# Mutating an antibody Fv against DNA ligase

The target is DNA ligase, possibly a single domain of it: MNRDLAYALIERRRRQILVHSILYYKLDRPLIADHVYDKWAQELIRLQTDYPDIAAHVGYHDEAFQSFTSSTGFDLPLDDPAANRVARDLLTYSERTTK

The starting Fv, with its heavy chain (HC) and light chain (LC) each numbered sequentially: VH: QVQLVQSGAEVKKPGSSVKVSCKASGGTGNDSAISWVRQAPGQGLEWMGWILDFFLFKNYAQKFQGRVIITADESSNTAYMELNSLKSEDTAVYYCAKPDSSDDDSYFGDMRSPLAIWGQGTMVTVSS VL: DIVLTQTPLSLPVSLGDQASISCRSSQSLLDSDEGNQPHWYLQKPGQSPKLLIYKASNRASGVPDRFSGSGSGTDFTLKISRVEAEDLGVYFCSQTDISSDDTFGAGTKLELK

Folding the sequences together gives this model.
């Protein structure tokens, strides 16, 4: 895999997983299917194993995500203010579009 | 810094459709919502909708519901806006715009963030 | 929809003047903790809009400190302490309340006398 693509994908997956872990574990309002979450989690774990130098360089919650060795986000920083704002906004948008 | 580059000007007949592309370069363009805003000649700005492909969400302005289709292609880092059943009053410059997502907490995935990065605009002229 | 009413629609100035542009919303806009306070854009002739002020009072990166924003509730103001030639153009306020469609004010044209 191209190293620039690995950087972008690690960052993307960390941000996706944190927001959806907040939705699932903190808010009890999942917006994606479990198998989608699990695929993203397994991909992130593989990428961080294959490109540990790139994972460290991404930086976004790196300490928490280096300990992310299963497909569960219970131990992630679920109190992150920005990720919580996004999670709650997604819920508001989801309710608005379902009318 | 991410730059948004739009497809070229188009001349269309009433009743046809237009599809405008918006490609991000210099970074990822689909990590935040891509908004579409139009401006008729000599007029103000009008929001059409946005897509947040990062979280598989999109929202259309009520005025355009049923006529607009906003999509994104992650592999090409490109968003698209298609407007159907064109009328002369759809003659406008069509912009794509997005938040600056270089700040990891303020604008990433935020659907209410200001539009810091704008494409160059695409003139669509609808005339018989 | 939330209507944003800008006044004046045209503001003739001399270079070096102070300028003040008003944006009034049809509904109270929530504070920055709820994320829907208005933003301000400048559009110069033939150019795309440029973000100046976000969340009522925060200057965007690279915006000179002669631009300031203020207000709360329904009444918001953009001020330019000393107008320069590069400041001429059309100013738009906007709102992004997640419970409604995004809207823009009609614009205020800042132009030379």
């Amino acid at each position: 895999m191209n190293r620039d693509l690995a950087y972008a994908l690690i960052e993307r997956r960390r941000r996706q997983i944190l927001v959806h872990s907040i939705l699932y574990y903190k808010l009890d309002r999942p917006l994606i299917a479990d198998h989608v979450y699990d695929k993203w989690a397994q991909e992130l774990i593989r990428l961080q194993t294959d490109y540990p130098d790139i994972a460290a360089h991404v930086g976004y919650h790196d300490e928490a995500f280096q300990s992310f060795t299963s497909s569960t986000g219970f131990d992630l920083p679920l109190d992150d203010p920005a990720a919580n704002r996004v999670a709650r906004d997604l819920l508001t948008y989801s309710e608005r579009t379902t009318k | 810094q991410v730059q948004l580059v739009q497809s070229g000007a188009e001349v269309k007949k009433p009743g046809s459709s237009v599809k405008v592309s918006c490609k991000a370069s210099g970074g990822t363009g689909n990590d935040s919502a891509i908004s579409w805003v139009r401006q008729a000649p000599g007029q103000g700005l009008e929001w059409m909708g946005w897509i947040l492909d990062f979280f598989l969400f999109k929202n259309y302005a009520q005025k355009f519901q049923g006529r607009v289709i906003i999509t994104a292609d992650e592999s090409s880092n490109t968003a698209y806006m298609e407007l159907n059943s064109l009328k002369s009053e759809d003659t406008a410059v069509y912009y794509c715009a997005k938040p600056d997502s270089s700040d990891d907490d303020s604008y990433f995935g935020d659907m209410r963030s200001p539009l810091a990065i704008w494409g160059q605009g695409t003139m669509v002229t609808v005339s018989s | 929809d939330i209507v944003l009413t800008q006044t004046p629609l045209s503001l003739p100035v001399s270079l070096g003047d102070q300028a003040s542009i008003s944006c009034r919303s049809s509904q109270s806009l929530l504070d920055s903790d709820e994320g829907n306070q208005p933003h301000w854009y400048l559009q110069k002739p033939g150019q795309s809009p440029k973000l100046l002020i976000y969340k009522a009072s925060n200057r965007a990166s690279g915006v000179p400190d002669r631009f300031s924003g203020s207000g709360s509730g329904t009444d918001f103001t953009l001020k330019i302490s000393r107008v320069e030639a590069e400041d001429l153009g059309v100013y738009f306020c906007s709102q992004t309340d997640i419970s409604s469609d995004d809207t823009f004010g009609a614009g205020t044209k800042l132009e030379l006398k």

All the structures and binding effects described here are computer predictions, with no laboratory measurement behind them.

1. HC Phe54Leu is predicted to be helpful. In CDR-H2, the phenylalanine lies against the target's Arg12, Arg15 and Gln16, and its backbone hydrogen-bonds to Gln16. Leucine keeps that bond and the packing with Arg12 and Gln16, but lets go of Arg15. Nearby, HC Asp53 gains a salt bridge to Arg12 as HC Asn30 loses its hydrogen bond there, and HC Phe108 reaches the target's Val19. The smaller side chain may let its neighbours settle more comfortably against this helix. This mutant becomes the reference.

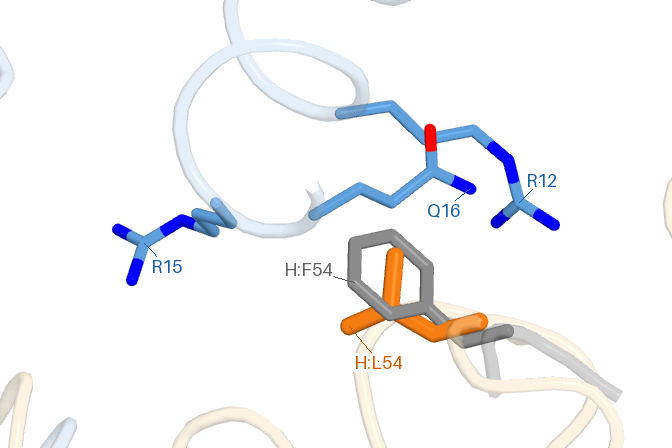
HC Phe54Leu beside the target's Arg12, Arg15 and Gln16, with the old side chain in gray, the new one in orange and target residues in blue. The close-ups each come from a single predicted structure, whose polar contacts are dashed; the discussion ignores those that don't recur across predictions.

2. HC Arg112Lys with LC Ser99Met is predicted to be neutral. In CDR-H3, the arginine only grazes the target's Asp89 in this model, whereas lysine forms a salt bridge with it. In CDR-L3, serine brushes the target's Arg96, and methionine does little more, skimming Thr92 and Arg96. HC Met111 also loses its packing with the target's Leu90. Exchanging one positive side chain for another appears tolerable, at least in this pairing, and the reference stays as it is.

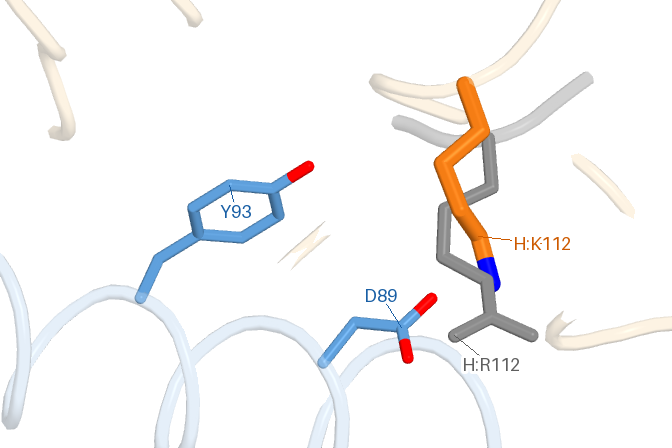
HC Arg112Lys with the target's Asp89 and Tyr93.

3. The mutant combining HC Ser106Pro and LC Ser99Gly scores above the reference. HC Ser106, in CDR-H3, has only faint contact with the target's Ala82 and Arg85, and proline has no lasting contact at all. The LC glycine sits lightly against Thr92, Tyr93 and Arg96, while HC Phe108 loses its hold on Val19. These contacts do not explain the gain. Proline restricts a backbone and glycine frees it, so loop shape could be responsible, though neither mutation can be credited alone. Both are carried forward.

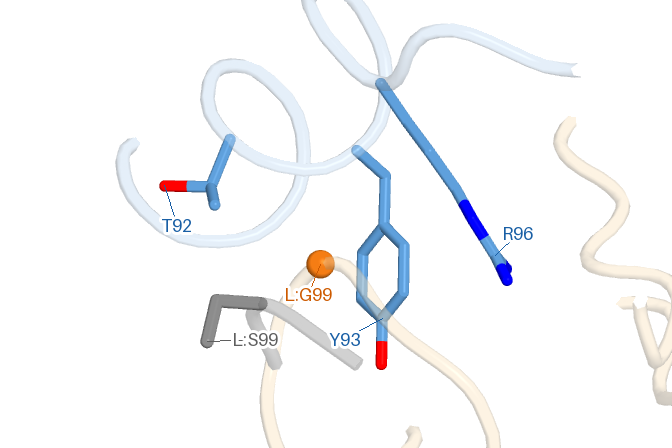
LC Ser99Gly near the target's Thr92, Tyr93 and Arg96.

4. Together, HC Asn30Asp and HC Pro106Leu are predicted to be harmless, with no gain either. HC Asn30, in CDR-H1, has a backbone hydrogen bond to the target's Arg12 in the current reference. Aspartate does not engage the target, even though its charge would complement an arginine. HC position 106 stays out of contact as either residue, and LC Glu34 loses a salt bridge to the target's Arg88. The lost interactions seem to count for little. Neither mutation is kept.

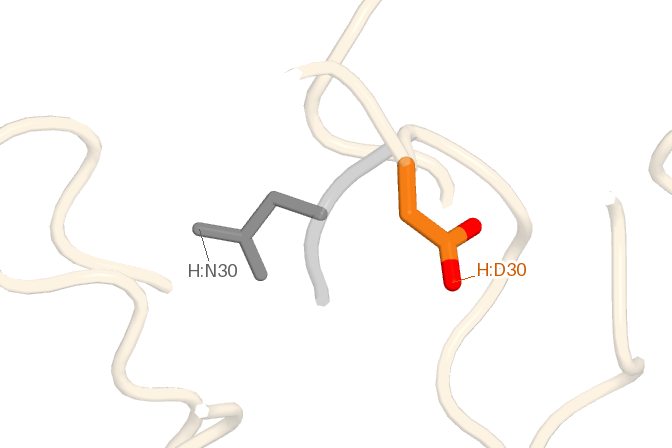
HC Asn30Asp, with the old binder laid onto the new pose and no target residue close enough to draw.

5. The triple mutant HC Gly109Val, HC Met111Leu and LC Ser32Asp scores far above the reference. HC position 109 in CDR-H3 and LC position 32 in CDR-L1 make no consistent contact before or after. HC Met111 spreads across the target's Asp89, Leu90 and Tyr93, while the shorter leucine keeps only Tyr93, and the salt bridge from LC Glu34 to Arg88 disappears. The gains come in CDR-H2: HC Phe55 now packs against the target's His20 and hydrogen-bonds to it through the backbone, and HC Leu56 meets Ile32. This suggests that the Fv seats itself better as a whole, but the mutation responsible cannot be singled out. All three enter the reference.

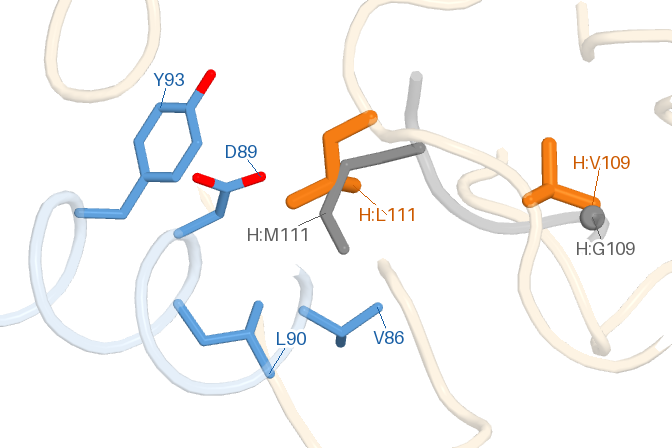
HC Met111Leu and HC Gly109Val with the target's Val86, Asp89, Leu90 and Tyr93.

6. HC Asn59Asp plus LC Asp97Leu is predicted to be harmful. The CDR-H2 asparagine rests against the target's Tyr93, and aspartate trades that packing for a salt bridge to Arg96. LC position 97, in CDR-L3, only brushes Tyr93 as either residue. HC Leu111 regains contact with Asp89 and Leu90, so on paper the interface looks richer. Perhaps a charge is unwelcome beside the tyrosine ring, or the LC aspartate supports its own loop. Either way, a new salt bridge is no guarantee of improvement, and the pair is dropped.

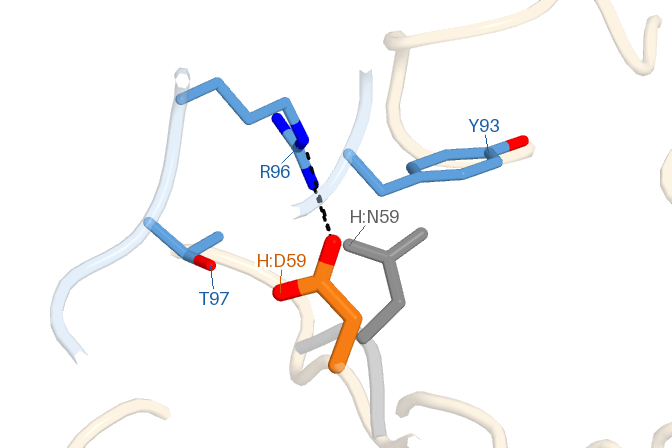
HC Asn59Asp with the target's Tyr93, Arg96 and Thr97.

7. Pairing HC Asn30Asp with HC Leu54Phe is predicted to be strongly deleterious. The asparagine's slight contact with the target's Arg12 vanishes. At HC position 54, leucine and phenylalanine both lie against Arg12, Arg15 and Gln16 with the same backbone hydrogen bond, but the neighbouring HC Phe55 loses its packing with His20. Since HC Asn30Asp was tolerated in mutant 4 and leucine outscored phenylalanine in mutant 1, the larger ring is the likelier cause, possibly because it nudges CDR-H2 out of place. The reference is unchanged.

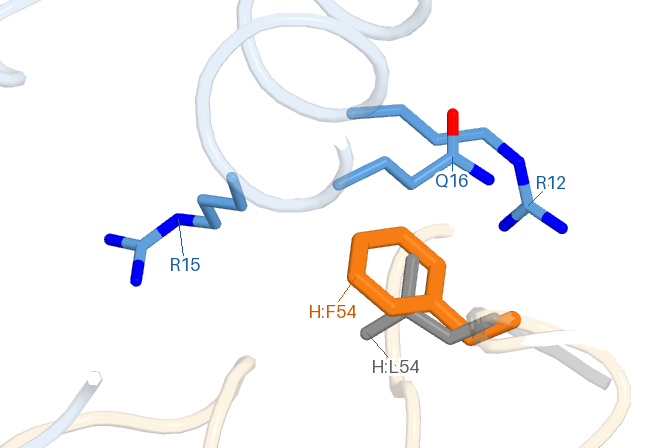
HC Leu54Phe against the target's Arg12, Arg15 and Gln16.

8. With HC Asp105Asn, LC Gly99Arg and LC Asp102Ser, the mutant scores below the reference. HC position 105 grazes the target's Ala82 in both forms, and LC position 102 stays clear of the target. LC Arg99 replaces the glycine's light contacts with a backbone hydrogen bond to the target's Arg96. LC Asp97 gains a backbone hydrogen bond to Tyr93, while HC Phe57 parts from Leu31. Each mutation makes the Fv more positive, which may suit this arginine-rich surface poorly, although their effects cannot be separated. None is retained.

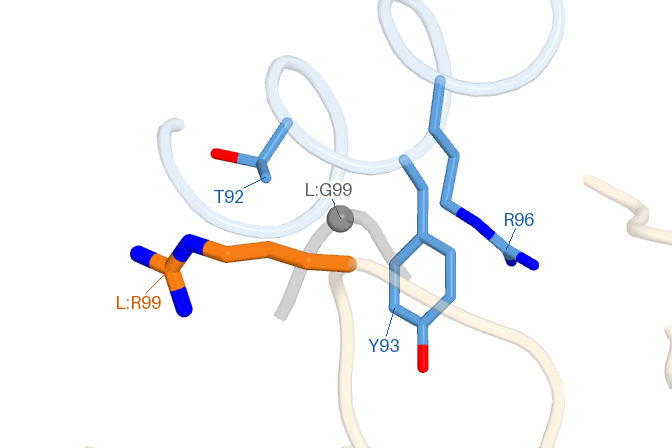
LC Gly99Arg with the target's Thr92, Tyr93 and Arg96.

9. HC Tyr107Phe is predicted to be neutral. This CDR-H3 tyrosine nestles against the target's Glu11, Arg15 and Tyr60, makes a backbone hydrogen bond to Arg15, and also bonds to the backbone of Gly59. Phenylalanine, which lacks the hydroxyl, keeps everything except the bond to Gly59. The hydroxyl therefore seems dispensable, perhaps because water satisfies it about as well as the target does. With nothing gained, tyrosine stays.

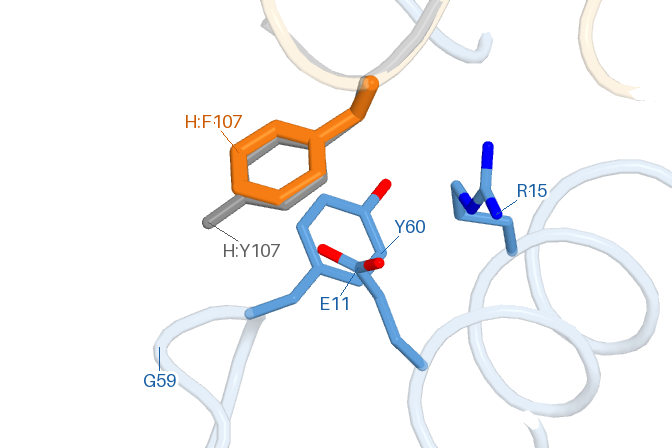
HC Tyr107Phe among the target's Glu11, Arg15, Gly59 and Tyr60.

10. HC Arg112Ser scores far below the reference. The arginine now forms a salt bridge with the target's Asp89, despite sitting near the similarly charged Arg85. Serine is short and uncharged, and it engages neither. The losses extend to CDR-H2, where HC Phe55 gives up both its packing and its hydrogen bond with His20, and HC Leu56 leaves Ile32. A long positive side chain here may help hold the whole pose, which would fit the tolerance of lysine in mutant 2. Serine is set aside.

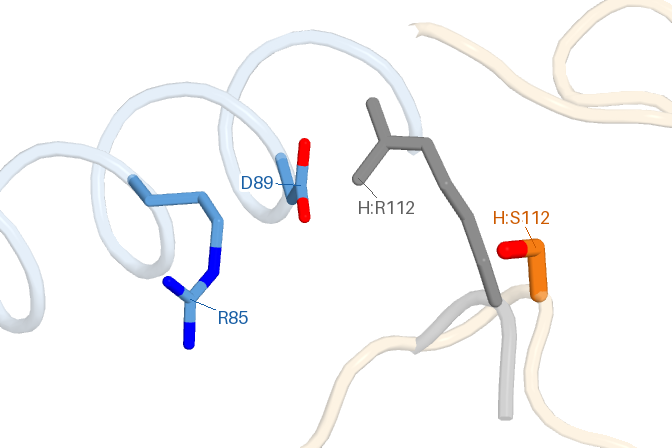
HC Arg112Ser with the target's Arg85 and Asp89.

11. HC Arg112Leu is predicted to be harmful. Leucine just reaches the target's Arg85 and cannot pair with Asp89. HC Tyr60 picks up a backbone hydrogen bond to the target's Arg96, but HC Phe55 again loses its packing with His20. The penalty is smaller than with serine, so bulk may compensate in part. Still, both uncharged replacements do worse, implying that the pairing with Asp89 outweighs any repulsion from Arg85. Arginine remains.

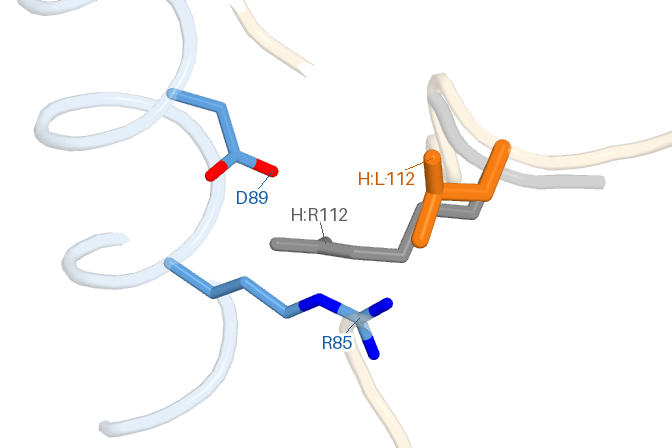
HC Arg112Leu with the target's Arg85 and Asp89.

12. For LC Asp101Trp, the predicted effect is strongly deleterious. This CDR-L3 aspartate makes a salt bridge with the target's Arg96. Tryptophan can in principle stack against an arginine, but here it finds no stable contact. HC Phe55 also loses its packing and hydrogen bond with His20, and HC Arg112 is no longer close to Arg85. The small acidic residue probably anchors this end of the interface, though the added bulk may contribute to the damage. The mutation is discarded.

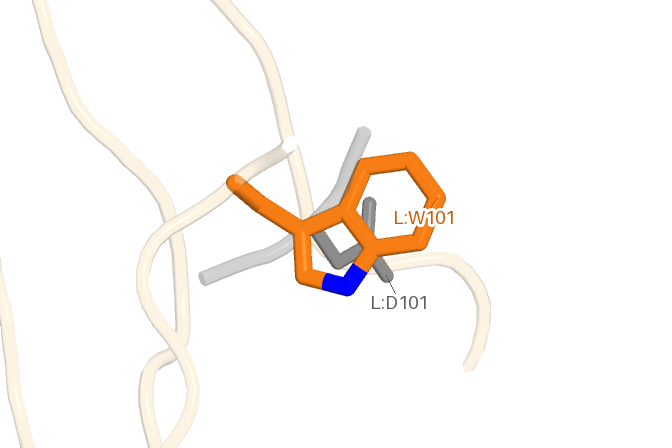
LC Asp101Trp, with the old binder laid onto the new pose and no target residue near enough to show.

13. HC Tyr107Leu scores below the reference. Leucine still lies against the target's Glu11 and Arg15, but it loses the packing with Tyr60 and the hydrogen bonds to Arg15 and Gly59. Phenylalanine gave up the Gly59 bond at no apparent cost in mutant 9, so the comparison points to the aromatic ring. A broad, flat side chain seems able to span Arg15 and Tyr60 in a way that leucine cannot. Tyrosine is kept.

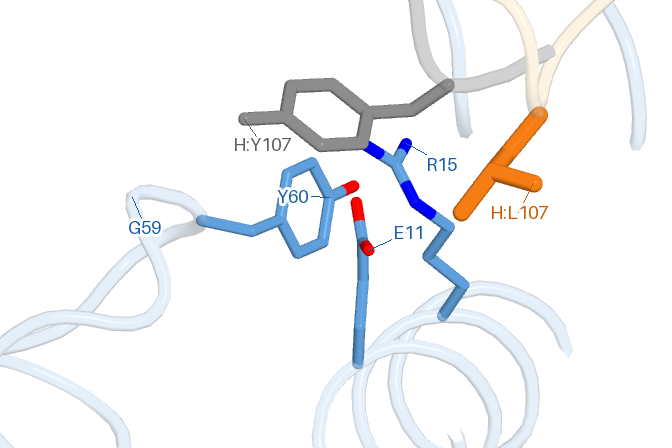
HC Tyr107Leu among the target's Glu11, Arg15, Gly59 and Tyr60.

14. The combination of HC Phe108His and HC Leu111Asn is predicted to be very harmful. The CDR-H3 phenylalanine fills a largely hydrophobic site formed by the target's Arg15, Val19, Tyr60, Ala82, Ala83 and Val86, and histidine does not hold on to any of it. Asparagine keeps the leucine's packing with Tyr93 and adds a hydrogen bond to it. Meanwhile, HC Phe55 loses its interactions with His20 and HC Leu56 separates from Ile32. Making both positions polar plausibly unseats the loop, since polar groups are costly to bury, but the blame cannot be divided. Both mutations are left behind.

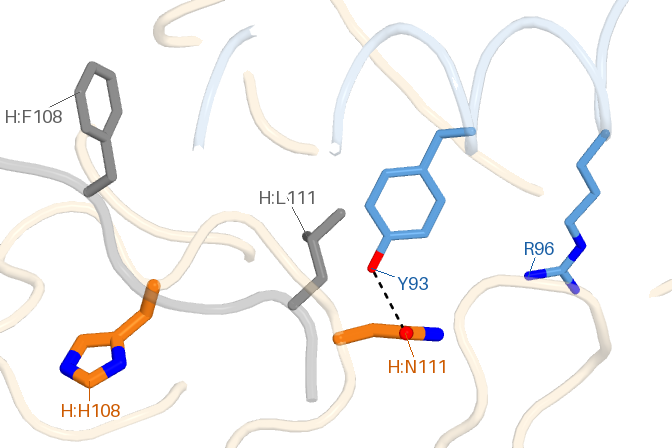
HC Phe108His and HC Leu111Asn with the target's Tyr93 and Arg96, the old binder laid onto the new pose.

15. LC Ile98Leu is predicted to be deleterious. Both isomers sit in CDR-L3 against the target's Asp89, Thr92 and Tyr93, so the local contacts offer no explanation. Elsewhere, HC Leu111 gains contact with Asp89, HC Arg112 is no longer near Arg85, and HC Phe55 loses its backbone hydrogen bond to His20. Isoleucine branches closer to the backbone, and that shape may position the loop better. It stays in the reference.

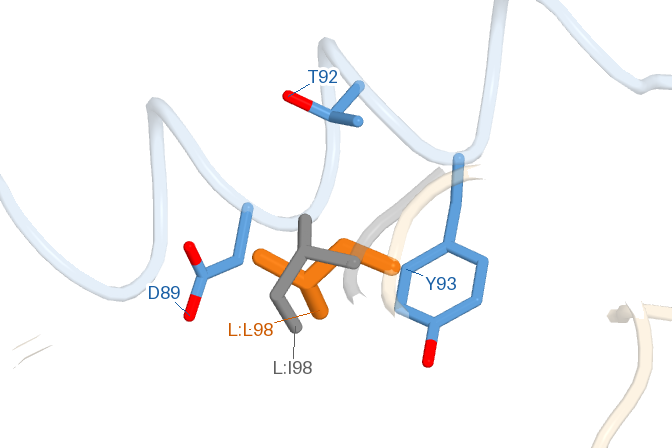
LC Ile98Leu against the target's Asp89, Thr92 and Tyr93.

16. HC Leu56Tyr with HC Phe108Leu scores about level with the reference. In CDR-H2, tyrosine keeps the leucine's packing with the target's Ile32 and Trp40 and extends to Val36. In CDR-H3, leucine gives up nearly all of the phenylalanine's site and merely brushes Ala82. HC Phe55 gains contact with Arg15 and loses its packing with His20. A gain at one position may offset a loss at the other, or HC Phe108 may matter less than its many contacts suggest. The pair is not adopted.

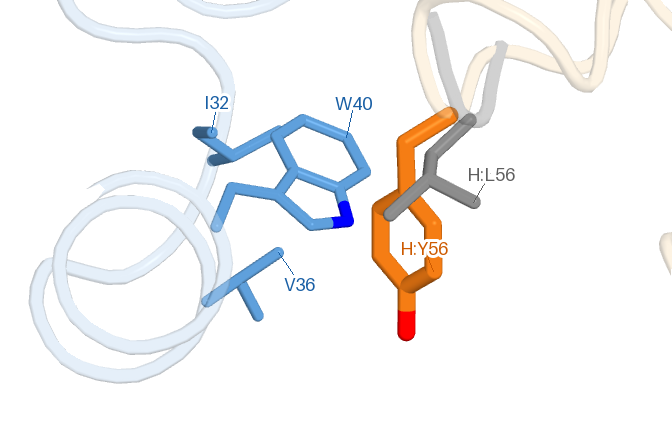
HC Leu56Tyr with the target's Ile32, Val36 and Trp40.

17. HC Leu54Lys together with HC Asp110Thr falls far below the reference in the prediction. Lysine preserves the packing with the target's Arg12 and Gln16 and the backbone bond to Gln16, but brings a positive charge next to Arg15. In CDR-H3, threonine loses the aspartate's salt bridge to Arg85, along with its proximity to the negative Asp89, and makes no contact in return. HC Phe55 gains Arg15, while HC Tyr107 loses Glu11. Added repulsion and a lost ion pair are both plausible causes. Neither mutation is kept.

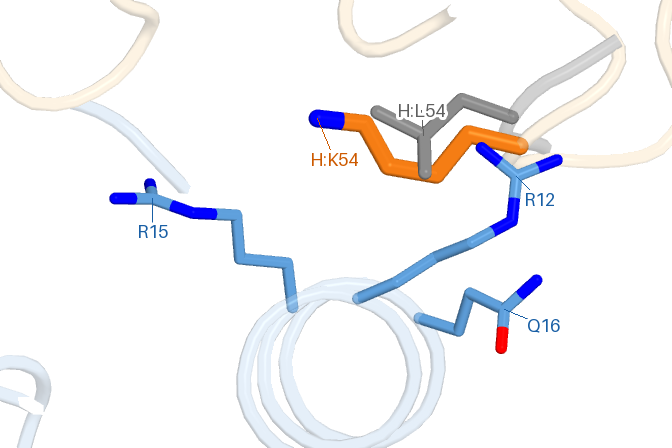
HC Leu54Lys with the target's Arg12, Arg15 and Gln16.

The best design overall is mutant 5, which carries HC Phe54Leu, HC Ser106Pro, HC Gly109Val, HC Met111Leu, LC Ser32Asp and LC Ser99Gly. It scores far above the starting Fv, and its interface is predicted with confidence.

Its sequence is: VH: QVQLVQSGAEVKKPGSSVKVSCKASGGTGNDSAISWVRQAPGQGLEWMGWILDLFLFKNYAQKFQGRVIITADESSNTAYMELNSLKSEDTAVYYCAKPDSSDDDPYFVDLRSPLAIWGQGTMVTVSS VL: DIVLTQTPLSLPVSLGDQASISCRSSQSLLDDDEGNQPHWYLQKPGQSPKLLIYKASNRASGVPDRFSGSGSGTDFTLKISRVEAEDLGVYFCSQTDIGSDDTFGAGTKLELK

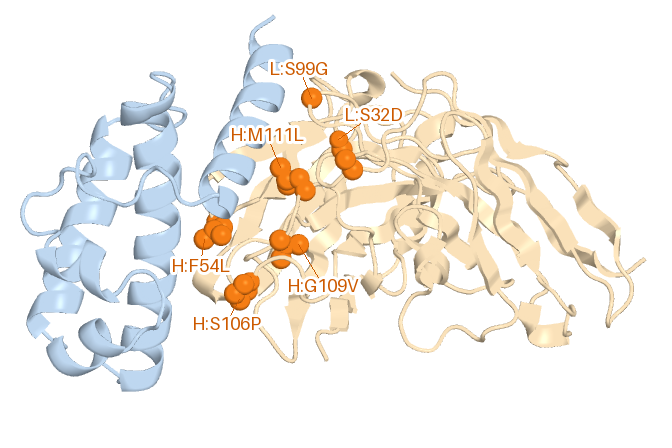
The whole final complex, with the target in pale blue, the binder in pale orange and side chains that differ from the start as orange spheres.

Against this target, the predictions favor a hydrophobic centre with charged partners around it. In CDR-H2, leucine is preferred to phenylalanine at HC position 54. HC Phe55 covers the target's Gln16, Val19, His20, Val86 and Leu90, HC Leu56 meets Ile32 and Trp40, and HC Phe57 lies against Leu31, Leu90, Tyr93 and Ser94. In CDR-H3, HC position 107 wants an aromatic ring, with or without a hydroxyl. HC positions 108 and 111 appear best kept nonpolar, though they were only changed alongside other residues. The target's Tyr93 is also surrounded by HC Trp50, HC Asn59 and LC Ile98, where even leucine scores lower.

Among the charges, the best supported are a positive side chain at HC position 112 for the target's Asp89 and an aspartate at LC position 101 for Arg96. The final model also pairs HC Asp110 with Arg85, HC Asp31 with Arg12 and Arg15, and the framework residue HC Glu74 with Arg12.

The predictions argue against removing the charge at HC position 112 or LC position 101 and, less directly, against adding positive charge near the target's arginines. They also discourage disturbing the fit of HC Phe55 against His20, which weakens in many of the lower-scoring mutants even when the mutation lies in another loop.